User: A tyrosine on one helix stands out at this site, among leucines, prolines and a polar rim. The target is a LytR/AlgR family DNA-binding response regulator from Bacteroidota.

Target sequence: MEIKCIIVDDEALAREGLKNYIGTFDCLSLVATCNNVASARKTLEATPVDLMFLDINMPKVSGLHLLETLSDPPMTVLVTAYPDYALDGFRLNVLDYLLKPLSLQRFTQSVLKAQDYFGLRQQPAAVANPPVKDYIFVKHKQVYEKVMLADILFVESMQNYVLIQTIHTKIIAYLTFKNVEQQLPADSFLRIHKSYIVNLHQVNKLDSNMVQAGGHTLPVSRSQRELLMQVVNRRLLSK

Starting 71-residue minibinder: SKVSEKVKEWIERMASLYPPGYARYRLMGDLEKARGNKQMAISYYKQAIENTEDPPEIDYVEMILEEVEAE

Predicted structure:
């Protein structure tokens, strides 16, 4: 399965370099090149795109503005001449960043990250039903962090990443919300909102509109209210 | 995938656009890596670090070195 990508960069030399590097990888299919934010937005609305190489510094409208205003942005690799702005990439939860002039080594690592992320989104449901487990590993930055399932309070979906809130810390990972839901034990973790999965073992208090876990109050979406109450009713102490 | 001659020529052309210094040495590292010359690539990346005082640039190339040396 090919990863459909676009280039968004106002510099012809940068676009040429990205085209050359993309052409090295059979897993990538370049569907468009755009030299401004407006044409990029139009292409994203009209064509399925999995991966975007996005220049931060474009005339008139910043690439960061494009990324911030998309409701469902593709996997994004930022491209910049300015290393001081790499922190903006973290805030916007991009997959990676590349400094100009483009490094083939770094580009290759970005593609490997994109392949890993893309592969997780394409996993069949049967593969997503793992054996019972008491911990998982979460890759963030260049580190695999062990996370005990019992320590997880909830998982929050954010644009291109998930936030895993534990009793000890927060972990930010470039993972799809759907794949995380599929890999967590369904008897213990319940999706209660388009943006939240809660650990039922960590719930202190709830009603049809909210769930409280570890001092956090999480909303329950209208579509999930009935399912939540079914789960509660199975454990309800009767009079 | 395998790095084509076209891509190596592109990297070489890009490197030639810069005077001796950080950017040129970083690109020469990429070129030698693409040629299969791992130790020469590492040498160029280290030269790139020696030709900048900007901590973010140093950190970026050190990340590249870690990836290359792990291969």
């Amino acid at each position: 399965m090919e990863i459909k990508c676009i280039i968004v960069d106002d510099e012809a030399l940068a676009r040429e370099g990205l085209k050359n590097y993309i052409g090295t990888f059979d897993c990538l299919s370049l569907v468009a090149t755009c030299n401004n934010v407006a044409s990029a937005r139009k292409t994203l609305e009209a064509t399925p795109v999995d991966l975007m190489f996005l220049d931060i510094n474009m005339p008139k409208v910043s690439g960061l503005h494009l990324l911030e205003t998309l409701s469902d942005p593709p996997m994004t690799v930022l491209v910049t001449a300015y290393p001081d702005y790499a922190l903006d990439g973290f805030r916007l939860n991009v997959l990676d960043y590349l400094l100009k002039p483009l490094s083939l080594q770094r580009f290759t690592q970005s593609v490997l990250k994109a392949q890993d992320y893309f592969g997780l989104r394409q996993q069949p449901a049967a593969v997503a039903n793992p054996p019972v487990k008491d911990y998982i590993f979460v890759k963030h930055k260049q580190v695999y962090e062990k996370v005990m399932l019992a320590d997880i309070l909830f998982v929050e979906s954010m644009q291109n990443y998930v936030l895993i809130q534990t009793i000890h810390t927060k972990i930010i990972a470039y993972l799809t919300f759907k794949n995380v839901e599929q890999q967590l034990p369904a008897d213990s973790f319940l999706r209660i909102h388009k943006s939240y999965i809660v650990n039922l073992h960590q719930v202190n208090k709830l009603d049809s509109n909210m769930v409280q876990a570890g001092g956090h109050t999480l909303p329950v979406s209208r579509s999930q209210r009935e399912l939540l109450m079914q789960v509660v009713n199975r454990r309800l102490l009767s009079k | 995938s395998k790095v084509s001659e076209k891509v190596k020529e592109w990297i070489e052309r890009m490197a030639s656009l810069y005077p001796p210094g950080y950017a040129r040495y970083r690109l020469m590292g990429d070129l030698e890596k693409a040629r299969g010359n791992k130790q020469m690539a590492i040498s160029y990346y280290k030269q790139a670090i020696e030709n900048t005082e900007d901590p973010p640039e140093i950190d970026y190339v050190e990340m590249i070195l870690e990836e290359v040396e792990a291969e």

How should I read the trials?

Advisor: The structures are computed, so every effect on binding is a prediction rather than a measurement. Each trial mutates the best binder so far, the incumbent, and is compared with it.

User: What does I11->V do in helix 1?

Advisor: Predicted affinity is lower, so I11 stays. Isoleucine rests against target Y21 and L104, and valine, a carbon shorter, may fill that space less well. The variant cannot be placed reliably, so its contacts are unknown.

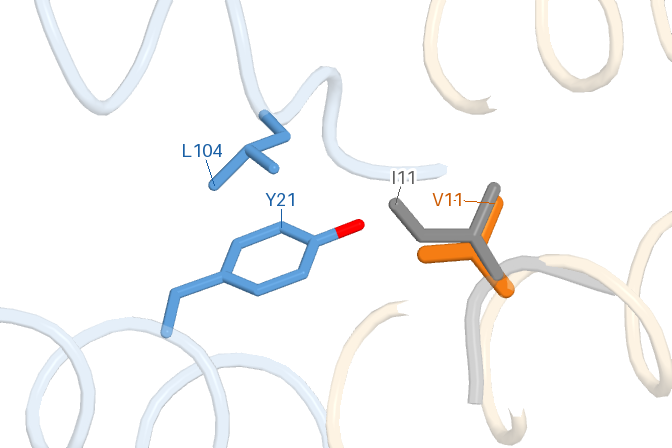
I11->V laid onto the earlier pose near target Y21 and L104, with the old side chain gray, the new orange and target residues blue. Only one of the repeated predictions is pictured each time, with dashes for its possible hydrogen bonds; the text follows the consensus of the predictions, so the two can differ.

User: And Y60->W in helix 4?

Advisor: This also lowers predicted affinity. The tyrosine lies against target Y97, L98, L99 and R106 and hydrogen-bonds to the L99 backbone. Tryptophan gives no dependable pose; its bulk and lack of a hydroxyl plausibly suit this strand poorly.

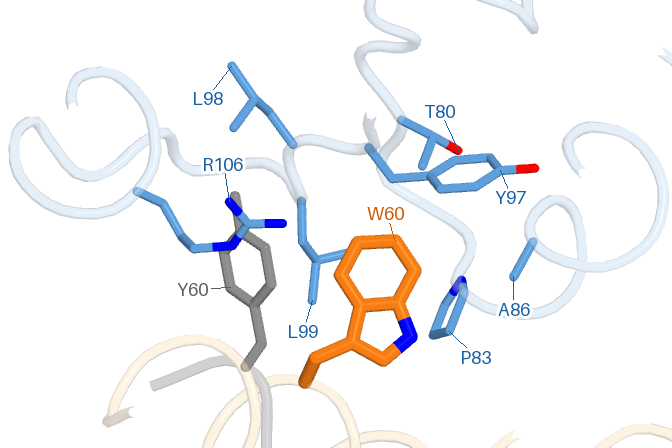
Y60->W beside target Y97, L98, L99 and R106.

User: What about P56->I in the same helix?

Advisor: Predicted affinity is much higher, making this the incumbent. Both residues touch target P83, so that contact alone does not explain it. Isoleucine may offer a better nonpolar surface or let the helix settle differently. Farther along, binder E67 and the M63 backbone gain hydrogen bonds to target Q109, while binder W10 loses target N20.

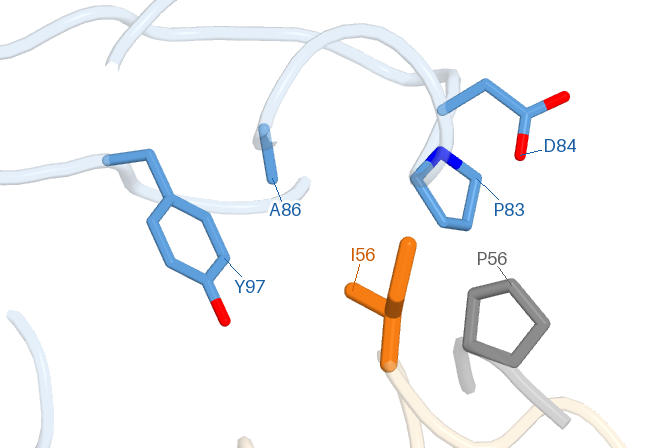
P56->I near target P83, D84, A86 and Y97.

User: How do K33->H and D54->N fare together?

Advisor: They give higher predicted affinity, and both carry forward. In helix 2, histidine keeps lysine's contact with target Q105 and adds a hydrogen bond. In a binder loop, asparagine removes a negative charge close to target D84 and only grazes that residue and P83. Binder I56 also reaches target L87. The new bond or relieved repulsion could each help, but this trial cannot separate them.

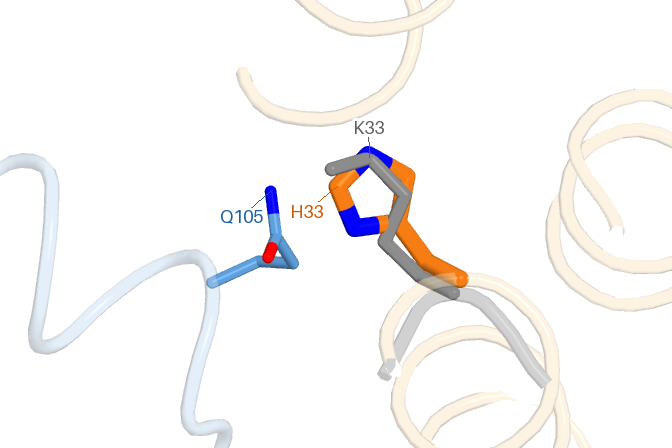
K33->H beside target Q105.

User: What happens with W10->M and M63->K?

Advisor: The pair is dropped, with much lower predicted affinity. In helix 1, W10 covers target L13, E16, G17 and Y21; in helix 4, M63 touches target R106 and bonds through its backbone to Q109. Losing the broad ring could be costly, but the variant's placement is uncertain and neither mutation is isolated.

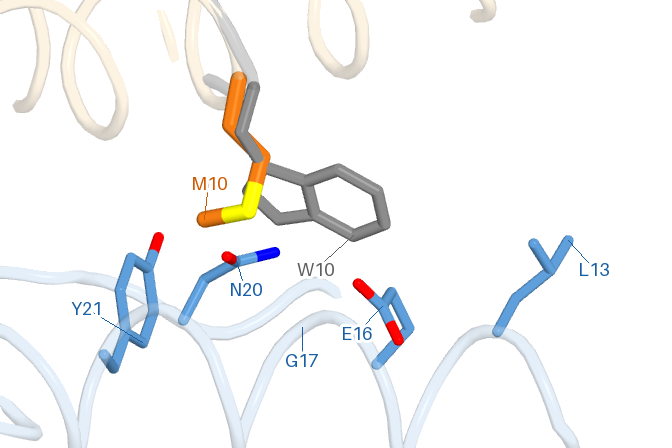
W10->M among target L13, E16, G17 and Y21.

User: And I11->Y?

Advisor: Predicted affinity is far lower. Tyrosine exchanges the nonpolar contacts with target Y21 and L104 for a hydrogen bond to the L104 backbone. Binder D30 also loses target S103, and binder R26 shifts a backbone bond from target L99 to L102. Together with the valine result, this suggests a space sized for isoleucine.

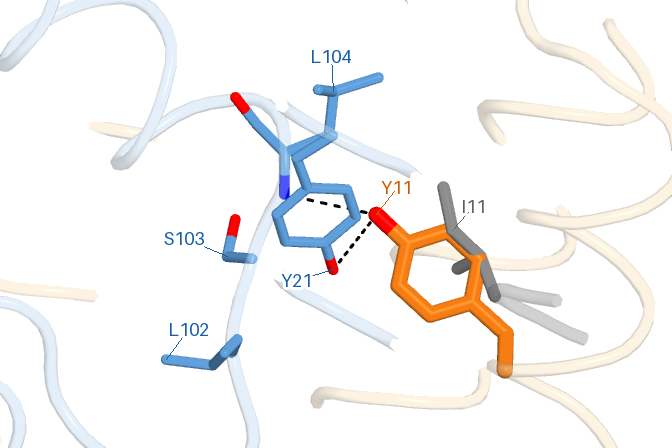
I11->Y near target Y21, S103 and L104.

User: How about V7->A with R26->F?

Advisor: Much lower predicted affinity follows. V7 in helix 1 leans on target Y21, which alanine hardly reaches. In helix 2, phenylalanine replaces arginine's hydrogen bonds to the target L99 and P101 backbones with a contact to S103. Thinner packing, an awkward ring or both may be responsible.

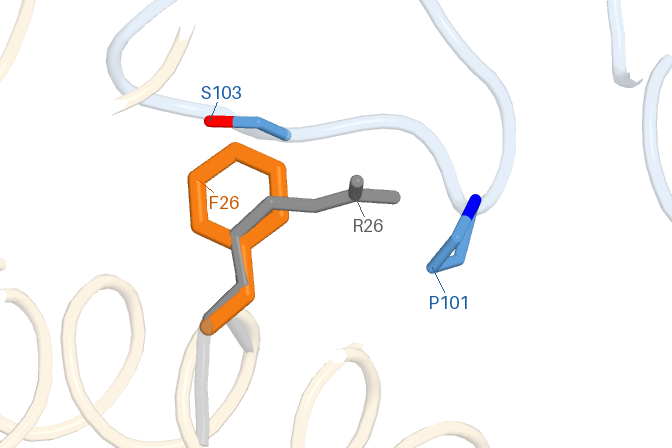
R26->F near target P101 and S103, with the old binder laid onto the new pose.

User: What do L27->I and D30->Y do in helix 2?

Advisor: They leave predicted affinity far lower. L27 sits against target P101, while D30 hydrogen-bonds to target S103 and the L104 backbone. Aspartate suits such exposed groups at the start of a helix, and tyrosine may crowd them. With no trustworthy pose and a second mutation, that remains an inference.

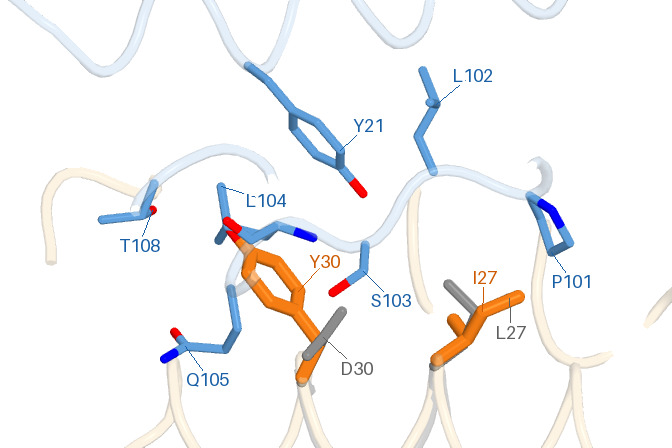
D30->Y and L27->I laid onto the earlier pose near target P101, S103, L104 and Q105.

User: And K6->D with I56->M?

Advisor: Again, predicted affinity is much lower. K6 in helix 1 only brushes target N20, and aspartate makes no consistent contact. Methionine keeps target P83 but loses L87 and Y97, which I56 touches in the incumbent, and binder H33 loses target Q105. A flexible chain may fit less well than a branched one, though the charge reversal could also matter.

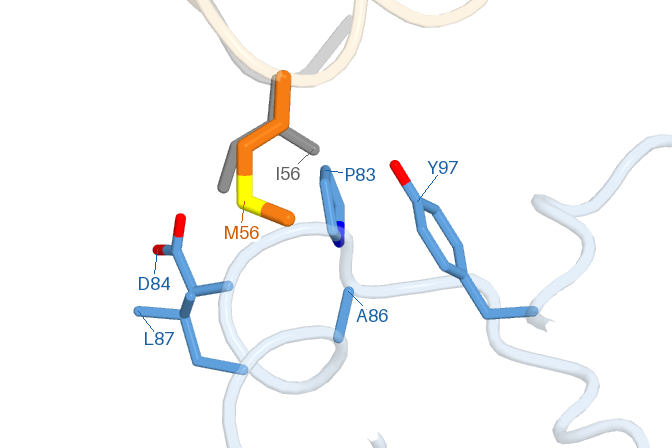
I56->M near target P83, L87 and Y97, with the old binder laid onto the new pose.

User: What comes of E57->Y and I64->L in helix 4?

Advisor: Predicted affinity ends up lower. Tyrosine keeps glutamate's contact with target P83, reaches L99 and bonds to the A81 backbone. Leucine keeps target Q105 but loses R106. Elsewhere, binder I11 loses target L104 and binder D30 its bond to target S103, so the local gains may come at the expense of the wider fit.

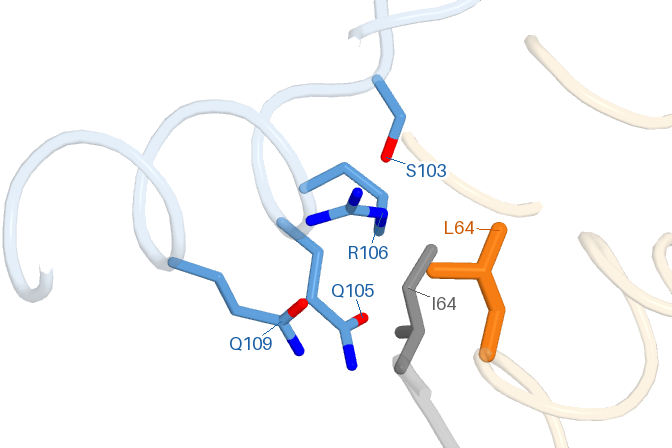
I64->L near target Q105, R106 and Q109.

User: What about I56->E alone?

Advisor: It lowers predicted affinity, and isoleucine stays. Glutamate retains target P83 but gives up L87 and Y97. A carboxylate probably suits this largely nonpolar patch poorly, especially with target D84 nearby.

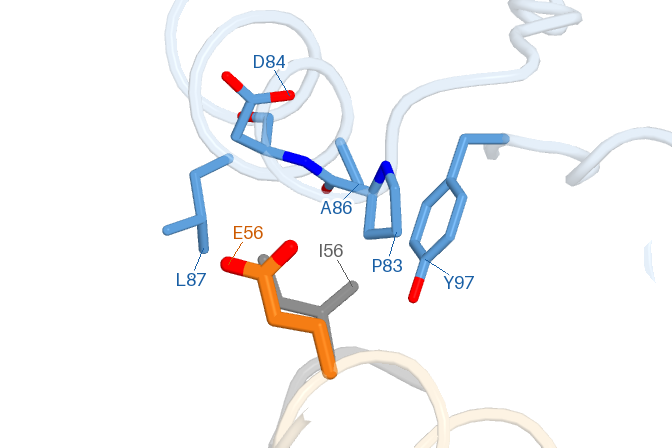
I56->E among target P83, D84, L87 and Y97.

User: How do D30->E and Y60->F compare?

Advisor: Predicted affinity is far lower than the incumbent's. Glutamate preserves the bonds to target S103 and L104 and adds one to the Q105 backbone. Phenylalanine still touches target L99 and R106 and gains S103, but loses Y97, L98 and the L99 backbone bond. Binder I11 also leaves target Y21 and L104. The missing hydroxyl is a plausible cause, though the longer acid could also displace the binder.

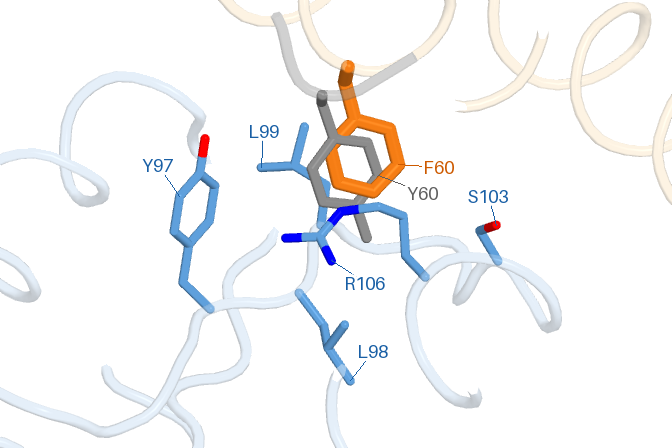
Y60->F beside target Y97, L98, L99, S103 and R106.

User: And M14->S in helix 1?

Advisor: This single mutation makes predicted affinity much lower. Methionine lies against target L13, which the short, polar serine scarcely meets. Binder I56 also loses target Y97, and binder M63 its bond to target Q109, suggesting that methionine helps seat the whole binder.

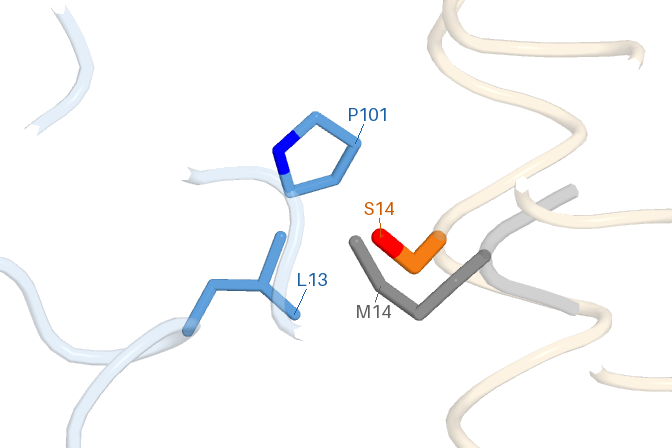
M14->S near target L13 and P101.

User: What do R26->L and M63->K give?

Advisor: Predicted affinity is higher, and this becomes the incumbent. Leucine touches target S103, giving up arginine's bonds to the L99 and P101 backbones. K63 keeps the backbone bond to target Q109 but loses methionine's contact with target R106, which now bonds to the binder's Y60 backbone. These contacts do not clearly explain the gain or assign it to either mutation. Still, arginine's bonds appear dispensable, and lysine's acceptance here makes W10->M the likelier cause of that earlier pair's loss.

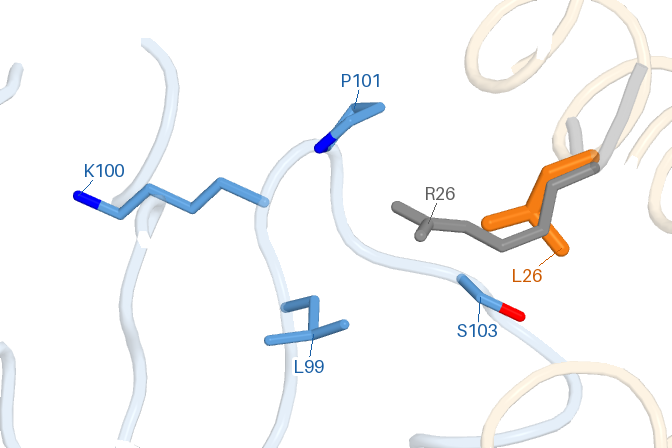
R26->L near target L99, K100, P101 and S103.

User: And W10->Y?

Advisor: Predicted affinity is about unchanged, so the incumbent keeps W10. Tyrosine still covers target E16, G17 and Y21 and swaps the packing against L13 for a bond to its backbone. Binder Y60 loses its backbone bond to target R106. Either aromatic ring seems able to lie over the opening that glycine leaves on this helix.

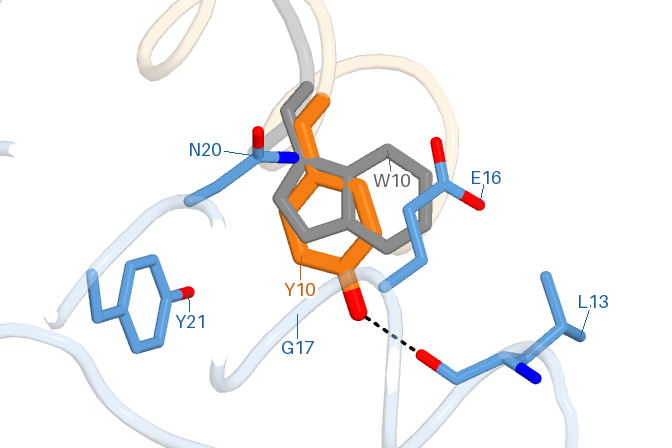
W10->Y among target L13, E16, G17 and Y21.

User: Which design is best overall?

Advisor: The one carrying P56->I, K33->H, D54->N, R26->L and M63->K. Its predicted affinity is much higher than the start's, and its interface is modelled with confidence.

Final sequence: SKVSEKVKEWIERMASLYPPGYARYLLMGDLEHARGNKQMAISYYKQAIENTENPIEIDYVEKILEEVEAE

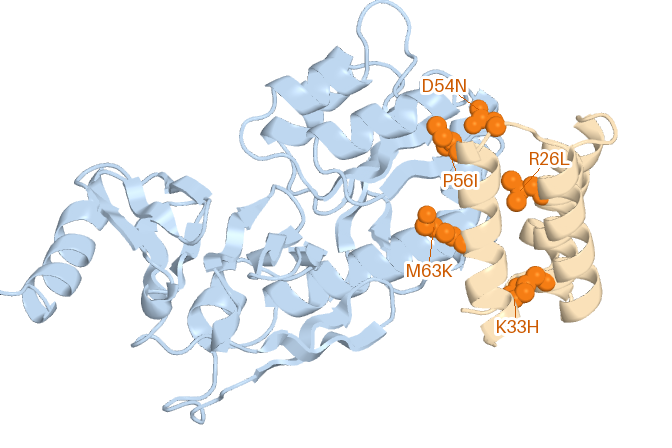
The final complex, with the target pale blue, the binder pale orange and side chains that differ from the start as orange spheres.

User: What does this target want from a binder?

Advisor: The predictions favor a nonpolar helix 1 against target L13, G17, Y21 and L104: tryptophan or tyrosine at binder position 10, isoleucine at 11 and probably valine at 7. Methionine is preferred to serine at 14, although it makes no clear contact in the final model.

In helix 2, they favor keeping L27 against target P101, D30 bonding to target S103 and the L104 backbone, L26 beside target S103 and H33 bonding to target Q105. All of that evidence comes from paired mutations, as does the support for neutral N54 near target D84. In helix 4, they favor I56 against target P83 and Y60 along target Y97 to L99, probably with I64 beside target Q105 and R106.

They argue against shrinking or enlarging binder residue 11, placing acids at 54 or 56, and exchanging Y60 for another aromatic. An extra hydrogen bond is a poor predicted bargain when the surrounding packing is lost.